The target is the CPBP family intramembrane metalloprotease from Simkania.

Target sequence, possibly a single domain of the protein: MTTEVKDNFLQATFRPYFHVPTVRTVAIGLGIGAGALVTTYFCFESCPWFGKTFAGVELLPKTESKAILYGLGLVVGVVTPFFEESQHRAKLENPSHLDIGINSLFYGLISGLLPGSLELRVARVFLGTLTGLFFCAARVAADDVWAPAIAHTLCNLAALKSYF

Starting nanobody, numbered sequentially along the chain: QVKLEESGGGSVQTGGSLRLTCAASGRTPSITVVGWFRQAPGKEREFVSGIGWGTGATGYADSVKGRFTISRDNAKNTVDLQMNSLKPEDTAIYYCAAIGPFPLPPYFGGYAYWGQGTQVTVSS

In silico complex, binder last:
Amino acid sequence: MTTEVKDNFLQATFRPYFHVPTVRTVAIGLGIGAGALVTTYFCFESCPWFGKTFAGVELLPKTESKAILYGLGLVVGVVTPFFEESQHRAKLENPSHLDIGINSLFYGLISGLLPGSLELRVARVFLGTLTGLFFCAARVAADDVWAPAIAHTLCNLAALKSYF
Amino acid sequence: QVKLEESGGGSVQTGGSLRLTCAASGRTPSITVVGWFRQAPGKEREFVSGIGWGTGATGYADSVKGRFTISRDNAKNTVDLQMNSLKPEDTAIYYCAAIGPFPLPPYFGGYAYWGQGTQVTVSS
């Protein structure tokens, strides 16, 4: 009889975060997250096509319950970024430039699977790939999945700010 | 946080002109794009025009290109839509909308702030 207990899905997903990140890792995550925000801000500012394309996108469902709205915001703003970076970036140890490119493009393509018009899907592929590159950069620079999770969380919380 | 108020709607004859104004108040540095949308009775809301808050870059729907002009007044924090050569098919409720301070595609984004709308009626 084995004495080892295998992680359940939640434990395996979040185990890469079971340490205290260094100050350097946090700084890299915040800096790269800010870069991603500035870059996406510039895309929207410079190309009205993005404003047209995202015309029908609703970020959070309409609800009168503040408890439900805050709960959804916590999930989308914090839980989801940590989950996604565990799935996509935790395994990127010493990646090549090609590995980074493939990872980022795959992330963008998954983003393009979200419901919407063809134009919206294309925009999501482009922007998802772009943000994926930023998160991969955080992963490599810090050598710690905490960095891309922090960068991703910053991006999602910034986007959610308009709802609160 | 951001409040948008439209003005300038009304009735006009075919070929006439109207100027809509969208006044933004509150935390205006949190705006990236201001867009005008319209919704005719029985139709889906459609994009009309948009302008980058900082850059001033403009875009137009094909149906209004050459007839409508969007502009921004930095000093007053307003965005205007000059509508010339109006047609009966331009009859709609016109909405001002804004994308927030940090639009984060691909998972989040879109117009978070909406005005109440102003009626534009173009008669034959």

The structures and binding effects described here were inferred by computation, not observed in experiments.

The first variant combined Thr32Ser in the nanobody's CDR1 with Phe108Gly in CDR3, and the modelled interface improved. Ser32 kept threonine's contacts with target Tyr41 and Glu45 but no longer reached Phe44. Phe108 had lacked a steady partner, whereas glycine lay lightly against target Phe54, Leu59 and Leu127. Binder Pro101 also gained contact with target Tyr41. Removing an idle ring may have let the loop settle, although neither mutation was tested alone. This variant became the incumbent.

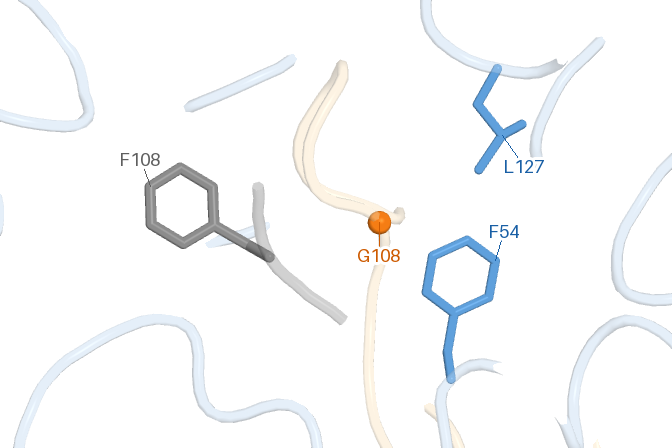
Phe108Gly near target Phe54 and Leu127, with the old binder laid onto the new pose, the old side chain gray, the new one orange and target residues blue. The close-ups each come from a single predicted structure, whose polar contacts are dashed; the text follows the consensus of the predictions, so the two can differ.

With Pro101Ala, Tyr107Arg, Gly108Phe and Tyr111Phe, all in CDR3, the modelled interface deteriorated sharply, and no reliable pose emerged. In the incumbent, binder Tyr107 had lain against target Leu114 and hydrogen-bonded to Glu84 and, through the backbone, to Arg124. Pro101 and Tyr111 had rested on target Tyr41 and Ala55. Arginine might pair with glutamate, but here it came with a lost proline and renewed bulk at 108, so its own effect was unknown.

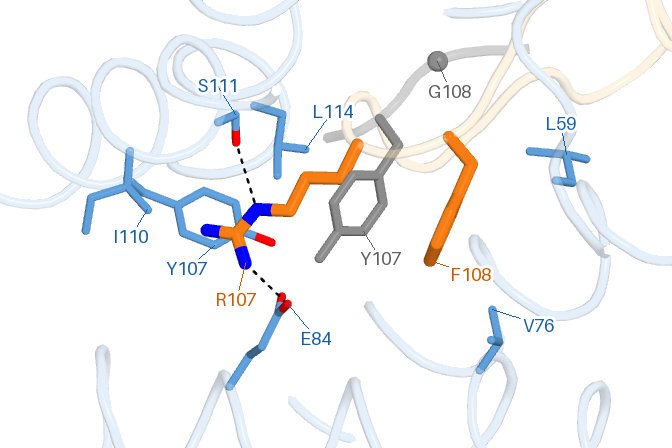
Tyr107Arg and Gly108Phe with target Leu59, Glu84, Tyr107 and Leu114.

Ile99Pro alone was predicted to bind much more weakly. The isoleucine, at the base of CDR3, had sat against target Phe44 and Gly51. Proline shortens that hydrophobic reach, removes a backbone NH and restricts the chain, any of which could explain why the variant could not be placed with confidence.

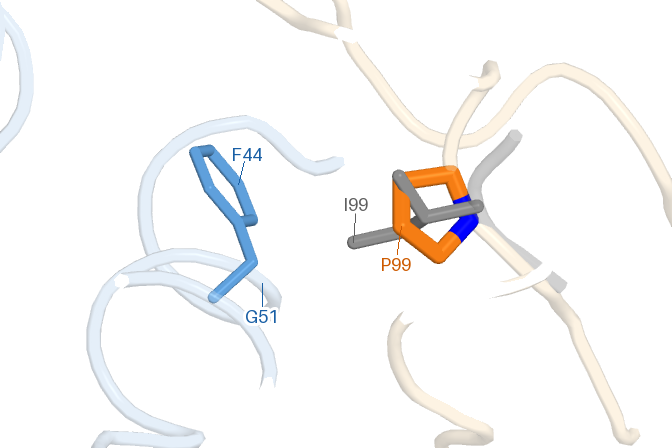
Ile99Pro beside target Phe44 and Gly51.

The CDR3 set Ile99Thr, Leu104Pro, Gly110Ala and Tyr111Trp also made the modelled interface much worse, leaving the pose uncertain. Binder Leu104 had nestled among target Leu59, Val76, Asn156 and Ala159, while Gly110 had skirted Phe54 and Val57. The mutations shrank two hydrophobic side chains and enlarged two other residues near the target, and the loss could not be assigned to any one.

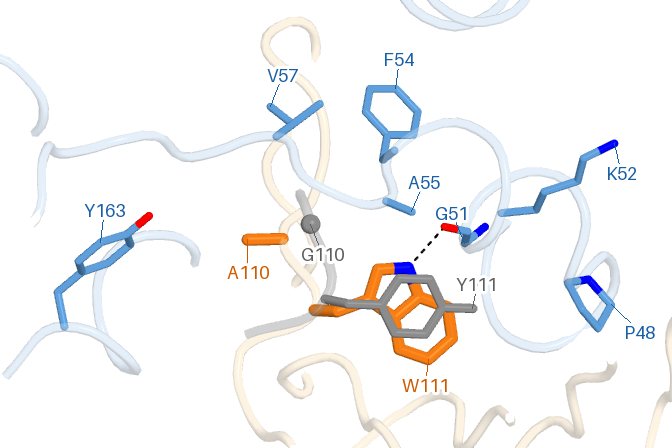
Tyr111Trp and Gly110Ala near target Gly51, Phe54, Ala55 and Val57.

Pairing Thr55Asn in CDR2 with Ala112Tyr in CDR3 gave a variant predicted to bind more weakly, with no dependable pose. Binder Thr55 had lain against target Glu45 and made hydrogen bonds involving the backbones of both residues. Asparagine is also polar, but holds its bonding groups farther out. Alternatively, tyrosine may have been too large where Ala112 had just reached target Ser162.

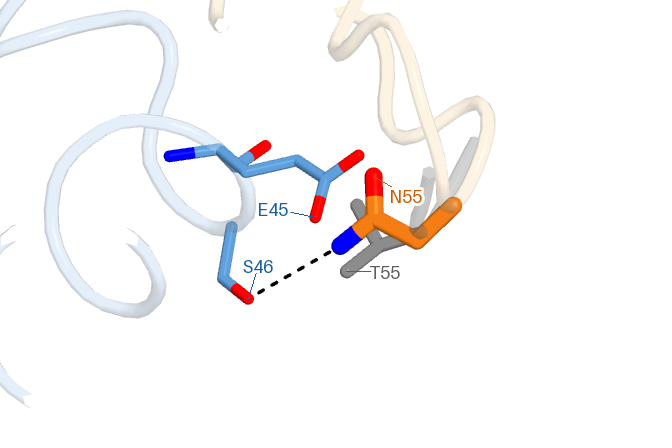
Thr55Asn beside target Glu45 and Ser46.

Pro105Thr and Tyr111Thr together caused a steep deterioration of the modelled interface. Binder Pro105 had fitted against target Thr131 and Cys155, and Tyr111 against Ala55. Threonine offers neither proline's rigidity nor tyrosine's broad face, so loop shape and packing may both have suffered, but the pose was too doubtful to tell.

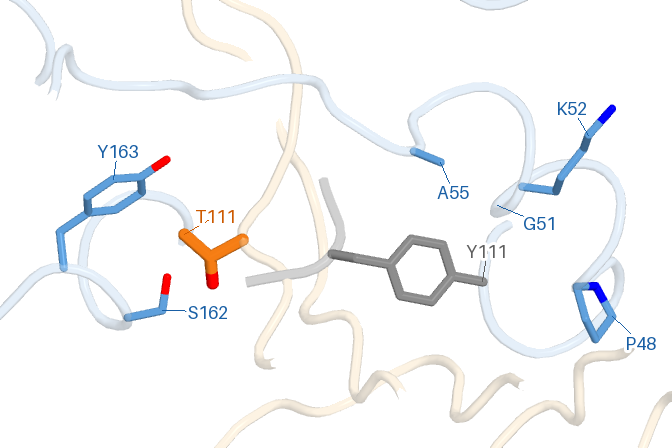
Tyr111Thr near target Gly51, Lys52 and Ala55, with the variant laid onto the earlier design's pose.

A variant carrying Thr55Arg, Ile99Ser, Pro105Asn and Tyr111Leu was predicted to bind far more weakly and had no trustworthy pose. Arginine beside target Glu45 might seem attractive, but binder Thr55 had bonded there at close range, which a long side chain may not reproduce. Serine and asparagine also put polar groups where nonpolar residues had met target Phe44 and Cys155.

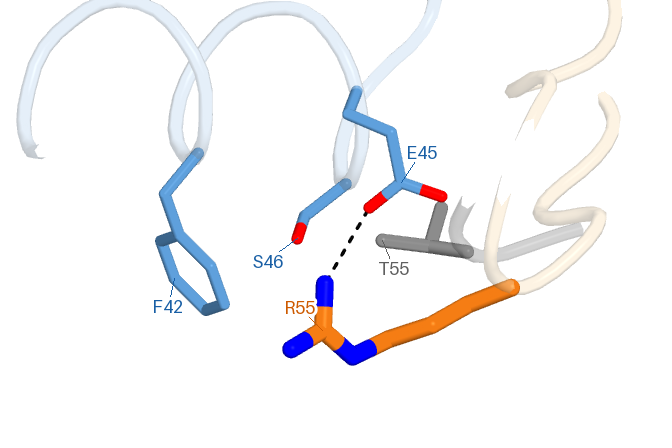
Thr55Arg with target Phe42, Glu45 and Ser46.

The single CDR2 mutation Thr58Ala improved the modelled interface greatly. Both threonine and alanine only grazed target Pro48, so the benefit was probably indirect. Binder Phe47, in the framework, gained contact with target Ala55, Ala57 met Pro48, and Tyr111 hydrogen-bonded to the backbone of Gly51. In exchange, binder Ser32 and Trp53 lost their links to target Glu45, and Val33 left Pro48. The smaller residue may have let this face of the nanobody sit differently. Ala58 was carried forward in the new incumbent.

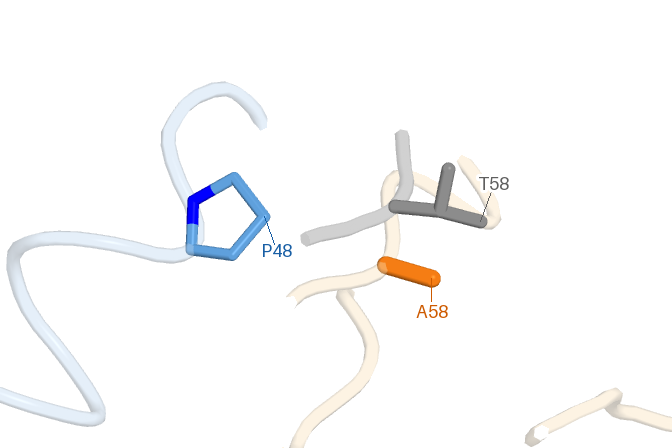
Thr58Ala next to target Pro48.

When Ser32Thr, Ile99Leu, Leu104Phe and Tyr107Phe were introduced, the modelled interface deteriorated severely. Thr32 added contact with target Glu45, and Leu99 still met Phe44. Phe104, however, traded target Asn156 for Thr131 and Phe135, while Phe107 lost its hold on Leu114 and made only glancing contacts. The contacts gained with Ala58 disappeared too. These conservative mutations apparently added up to a poorer fit.

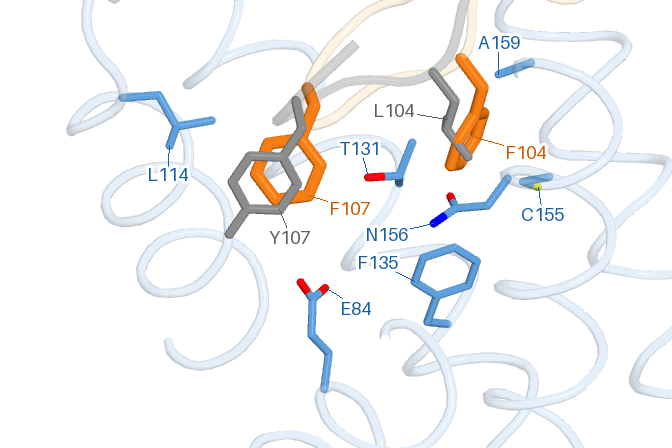
Leu104Phe and Tyr107Phe among target Glu84, Leu114, Thr131, Phe135 and Asn156.

Gly109Ile, in CDR3, was predicted to weaken binding greatly. Glycine had scarcely reached target Phe54, whereas isoleucine pressed against both Phe44 and Phe54. Yet binder Pro105, Tyr107 and Ala112 lost contact with target Leu127, Leu114 and Ser162, respectively, even as Trp53 and Tyr107 gained backbone hydrogen bonds. The branched side chain seemed to gain local packing by displacing the rest of the loop.

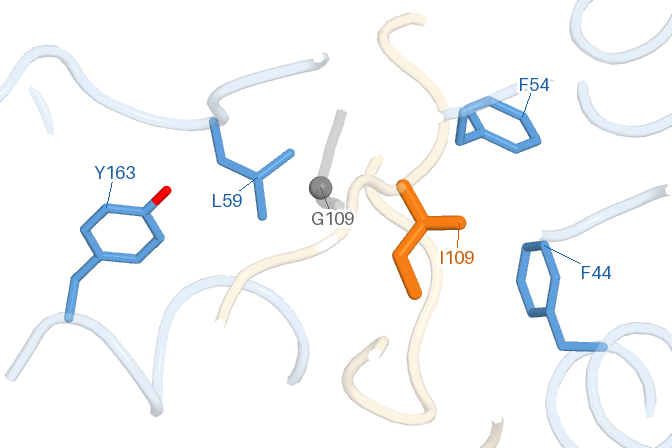
Gly109Ile with target Phe44, Phe54, Leu59 and Tyr163.

Combining Gly59Arg in CDR2 with Gly100Glu, Pro103Phe and Gly108Ala in CDR3 left the modelled interface far poorer and the pose unresolved. Binder Pro103 had lain against target Thr40 and Phe44, and the three glycines had been at the margins of contact. Every mutation added bulk and altered backbone freedom, so no single cause stood out.

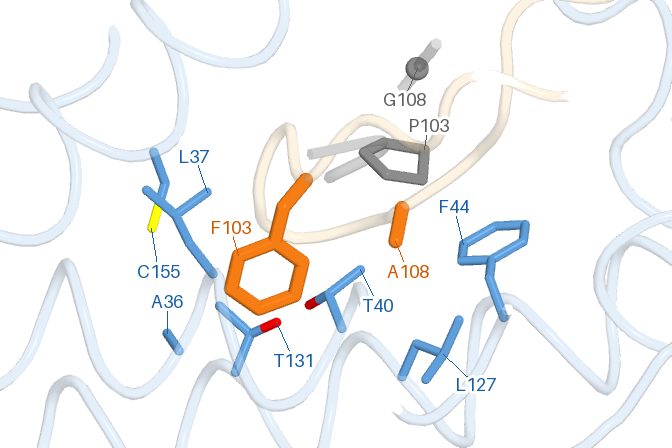
Pro103Phe and Gly108Ala near target Leu37, Thr40, Phe44 and Leu127.

Ile31Lys in CDR1 was predicted to bind much more weakly, and the complex could not be modelled reliably. Isoleucine had only brushed target Tyr41 and Glu45, contacts too slight to explain the loss. The nearby glutamate was evidently not enough to make a positive charge useful here.

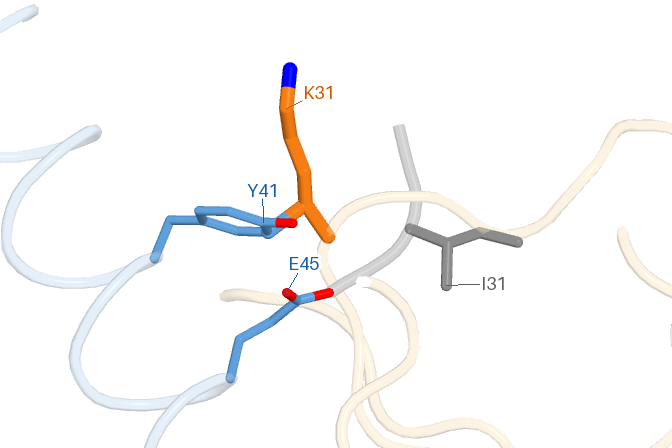
Ile31Lys near target Tyr41 and Glu45.

With Gly100Ala and Pro106Met in CDR3, the modelled interface again deteriorated markedly. Ala100, like glycine, hardly met target Ser162. Met106 kept contact with target Ser111 and reached the target's Tyr107 and Ile110, but proline's backbone hydrogen bond to Arg124 was gone. Binder Phe47 and Ala57 also lost contacts. Proline's control of loop shape may have been worth more than methionine's reach, though Ala100 could have contributed.

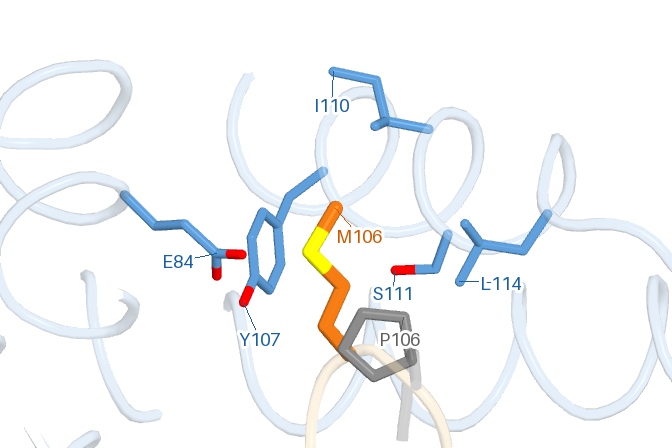
Pro106Met with target Tyr107, Ile110, Ser111 and Leu114.

On its own, Gly108Ala gave a variant predicted to bind more weakly. Glycine had passed lightly by target Val57 and Leu59, while alanine settled against Phe54, with no contacts changing elsewhere. The contacts did not explain the loss, but a need for glycine's flexibility or small size would also fit the results with phenylalanine here.

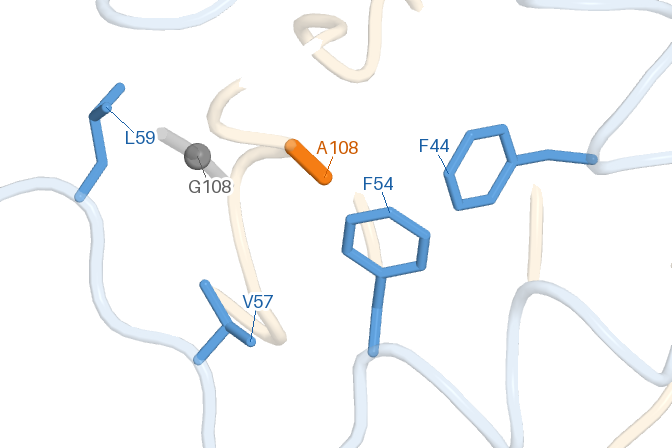
Gly108Ala among target Phe44, Phe54, Val57 and Leu59.

Ser32Ile made the modelled interface considerably worse. Isoleucine kept serine's contact with target Tyr41 and added Phe44, and CDR3 gained some contacts, but binder Phe47 left target Ala55 and Ala112 left Ser162. A larger, wholly nonpolar residue in this part of CDR1 may have nudged the nanobody out of position.

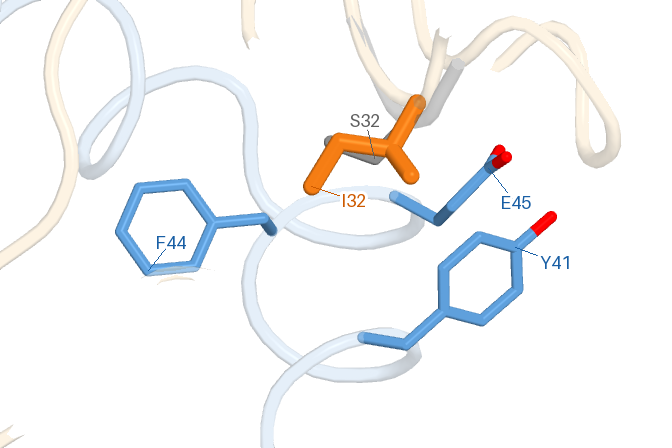
Ser32Ile beside target Tyr41, Phe44 and Glu45.

The CDR3 pair Tyr107Glu and Gly109Val was predicted to bind far more weakly. Glu107 retained contact with target Leu114 and made a backbone hydrogen bond to Arg124, but brought a negative charge close to Glu84. Val109 made only faint contacts, and binder Ala112 lost target Ser162, as it had with isoleucine at 109. Charge repulsion and crowding were both plausible causes.

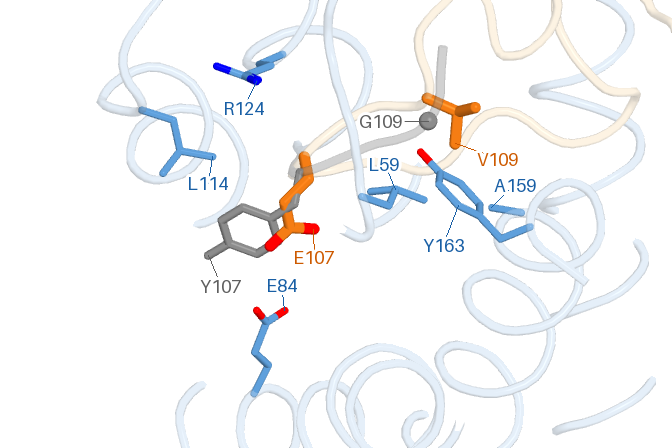
Tyr107Glu and Gly109Val near target Leu59, Glu84, Leu114 and Arg124.

Ala58Thr, Pro101Ala, Tyr107Leu and Gly108Phe brought a large deterioration of the modelled interface, with no credible pose. This variant undid the favorable Ala58, restored bulk at 108, and replaced the residues that had met target Tyr41 and Leu114. Leucine could in principle suit Leu114, but its effect could not be separated from the others.

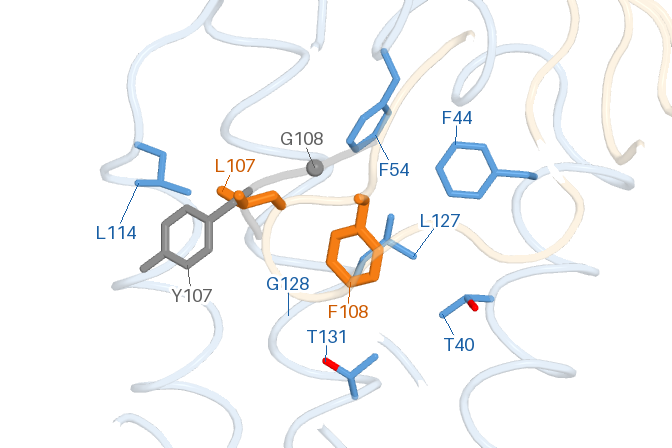
Tyr107Leu and Gly108Phe with target Phe44, Phe54, Leu114 and Leu127.

The variant with Ser32Thr, Val33Leu, Gly100Arg and Tyr111Phe was predicted to bind more tightly, in a shifted pose. In CDR1, Thr32 moved from target Tyr41 to Phe44 and Glu45, and the longer Leu33 left Phe44 for Pro48, Gly51 and Lys52. Arg100 hydrogen-bonded to target Ser162, which glycine had merely approached. Phe111, lacking a hydroxyl, gave up the bond to target Gly51 and lay against Ser162 and Tyr163. Binder Ile99 picked up target Ala55 as framework Phe37 and Phe47 released it. Thr32 and Phe111 had each appeared in poorer variants, so the gain probably depended on the combination. All four mutations were kept.

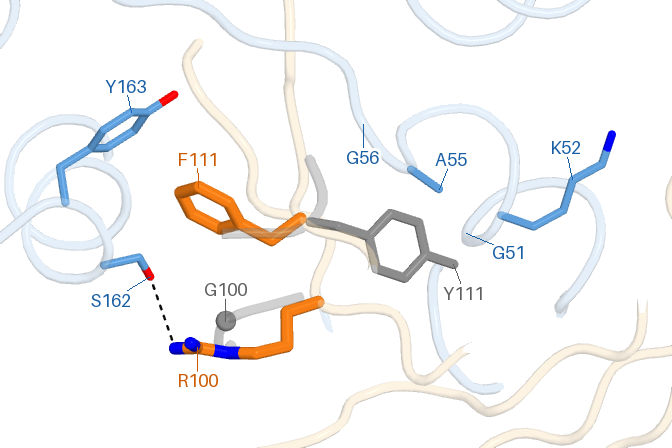
Tyr111Phe and Gly100Arg near target Gly51, Ala55, Ser162 and Tyr163.

This last incumbent was the best design overall. It differed from the start by Val33Leu, Thr58Ala, Gly100Arg, Phe108Gly and Tyr111Phe, and was predicted to bind much more tightly, with a confidently modelled interface.

Its sequence was: QVKLEESGGGSVQTGGSLRLTCAASGRTPSITLVGWFRQAPGKEREFVSGIGWGTGAAGYADSVKGRFTISRDNAKNTVDLQMNSLKPEDTAIYYCAAIRPFPLPPYGGGFAYWGQGTQVTVSS

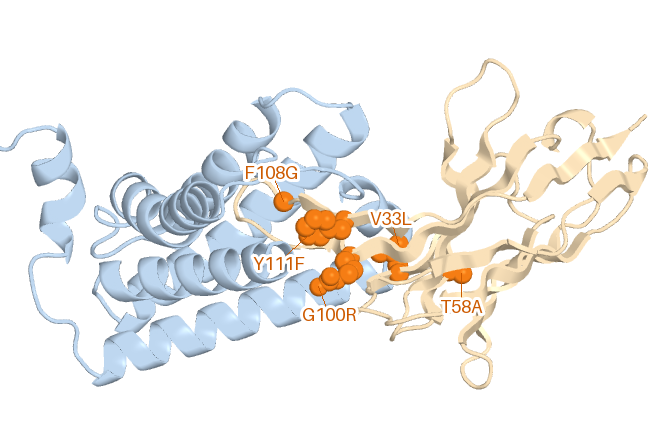
The whole final complex, with the target pale blue, the binder pale orange and side chains that differ from the start as orange spheres.

Against this target, the predictions favored a largely hydrophobic, proline-rich CDR3 fitted against several helices. Binder Pro101 and Pro103 covered the region of target Tyr41 and Phe44, Phe102 met Tyr163, and Leu104 lay among Leu59, Val76, Asn156 and Ala159. Pro105, Pro106 and an aromatic Tyr107 combined packing with backbone hydrogen bonds to target His152, Ser111 and Arg124, respectively. Glycine was preferred at binder positions 108 and 109, and Gly110 bonded backbone to backbone with the target loop from Phe54 to Val57.

Around that core, the models favored binder Gly54 and Thr55 hydrogen-bonded to target Glu45, a small alanine at 58, serine or threonine at 32, and isoleucine at 99. Leu33, Arg100 and Phe111 were supported as a group. The clearest things to avoid, each tested alone, were lysine at 31, isoleucine at 32 or 109, proline at 99 and even alanine at 108. Replacing the CDR3 prolines or placing an acid near target Glu84 also looked unfavorable, though only in combinations. Added local contact was often not enough when the rest of the modelled interface lost its fit.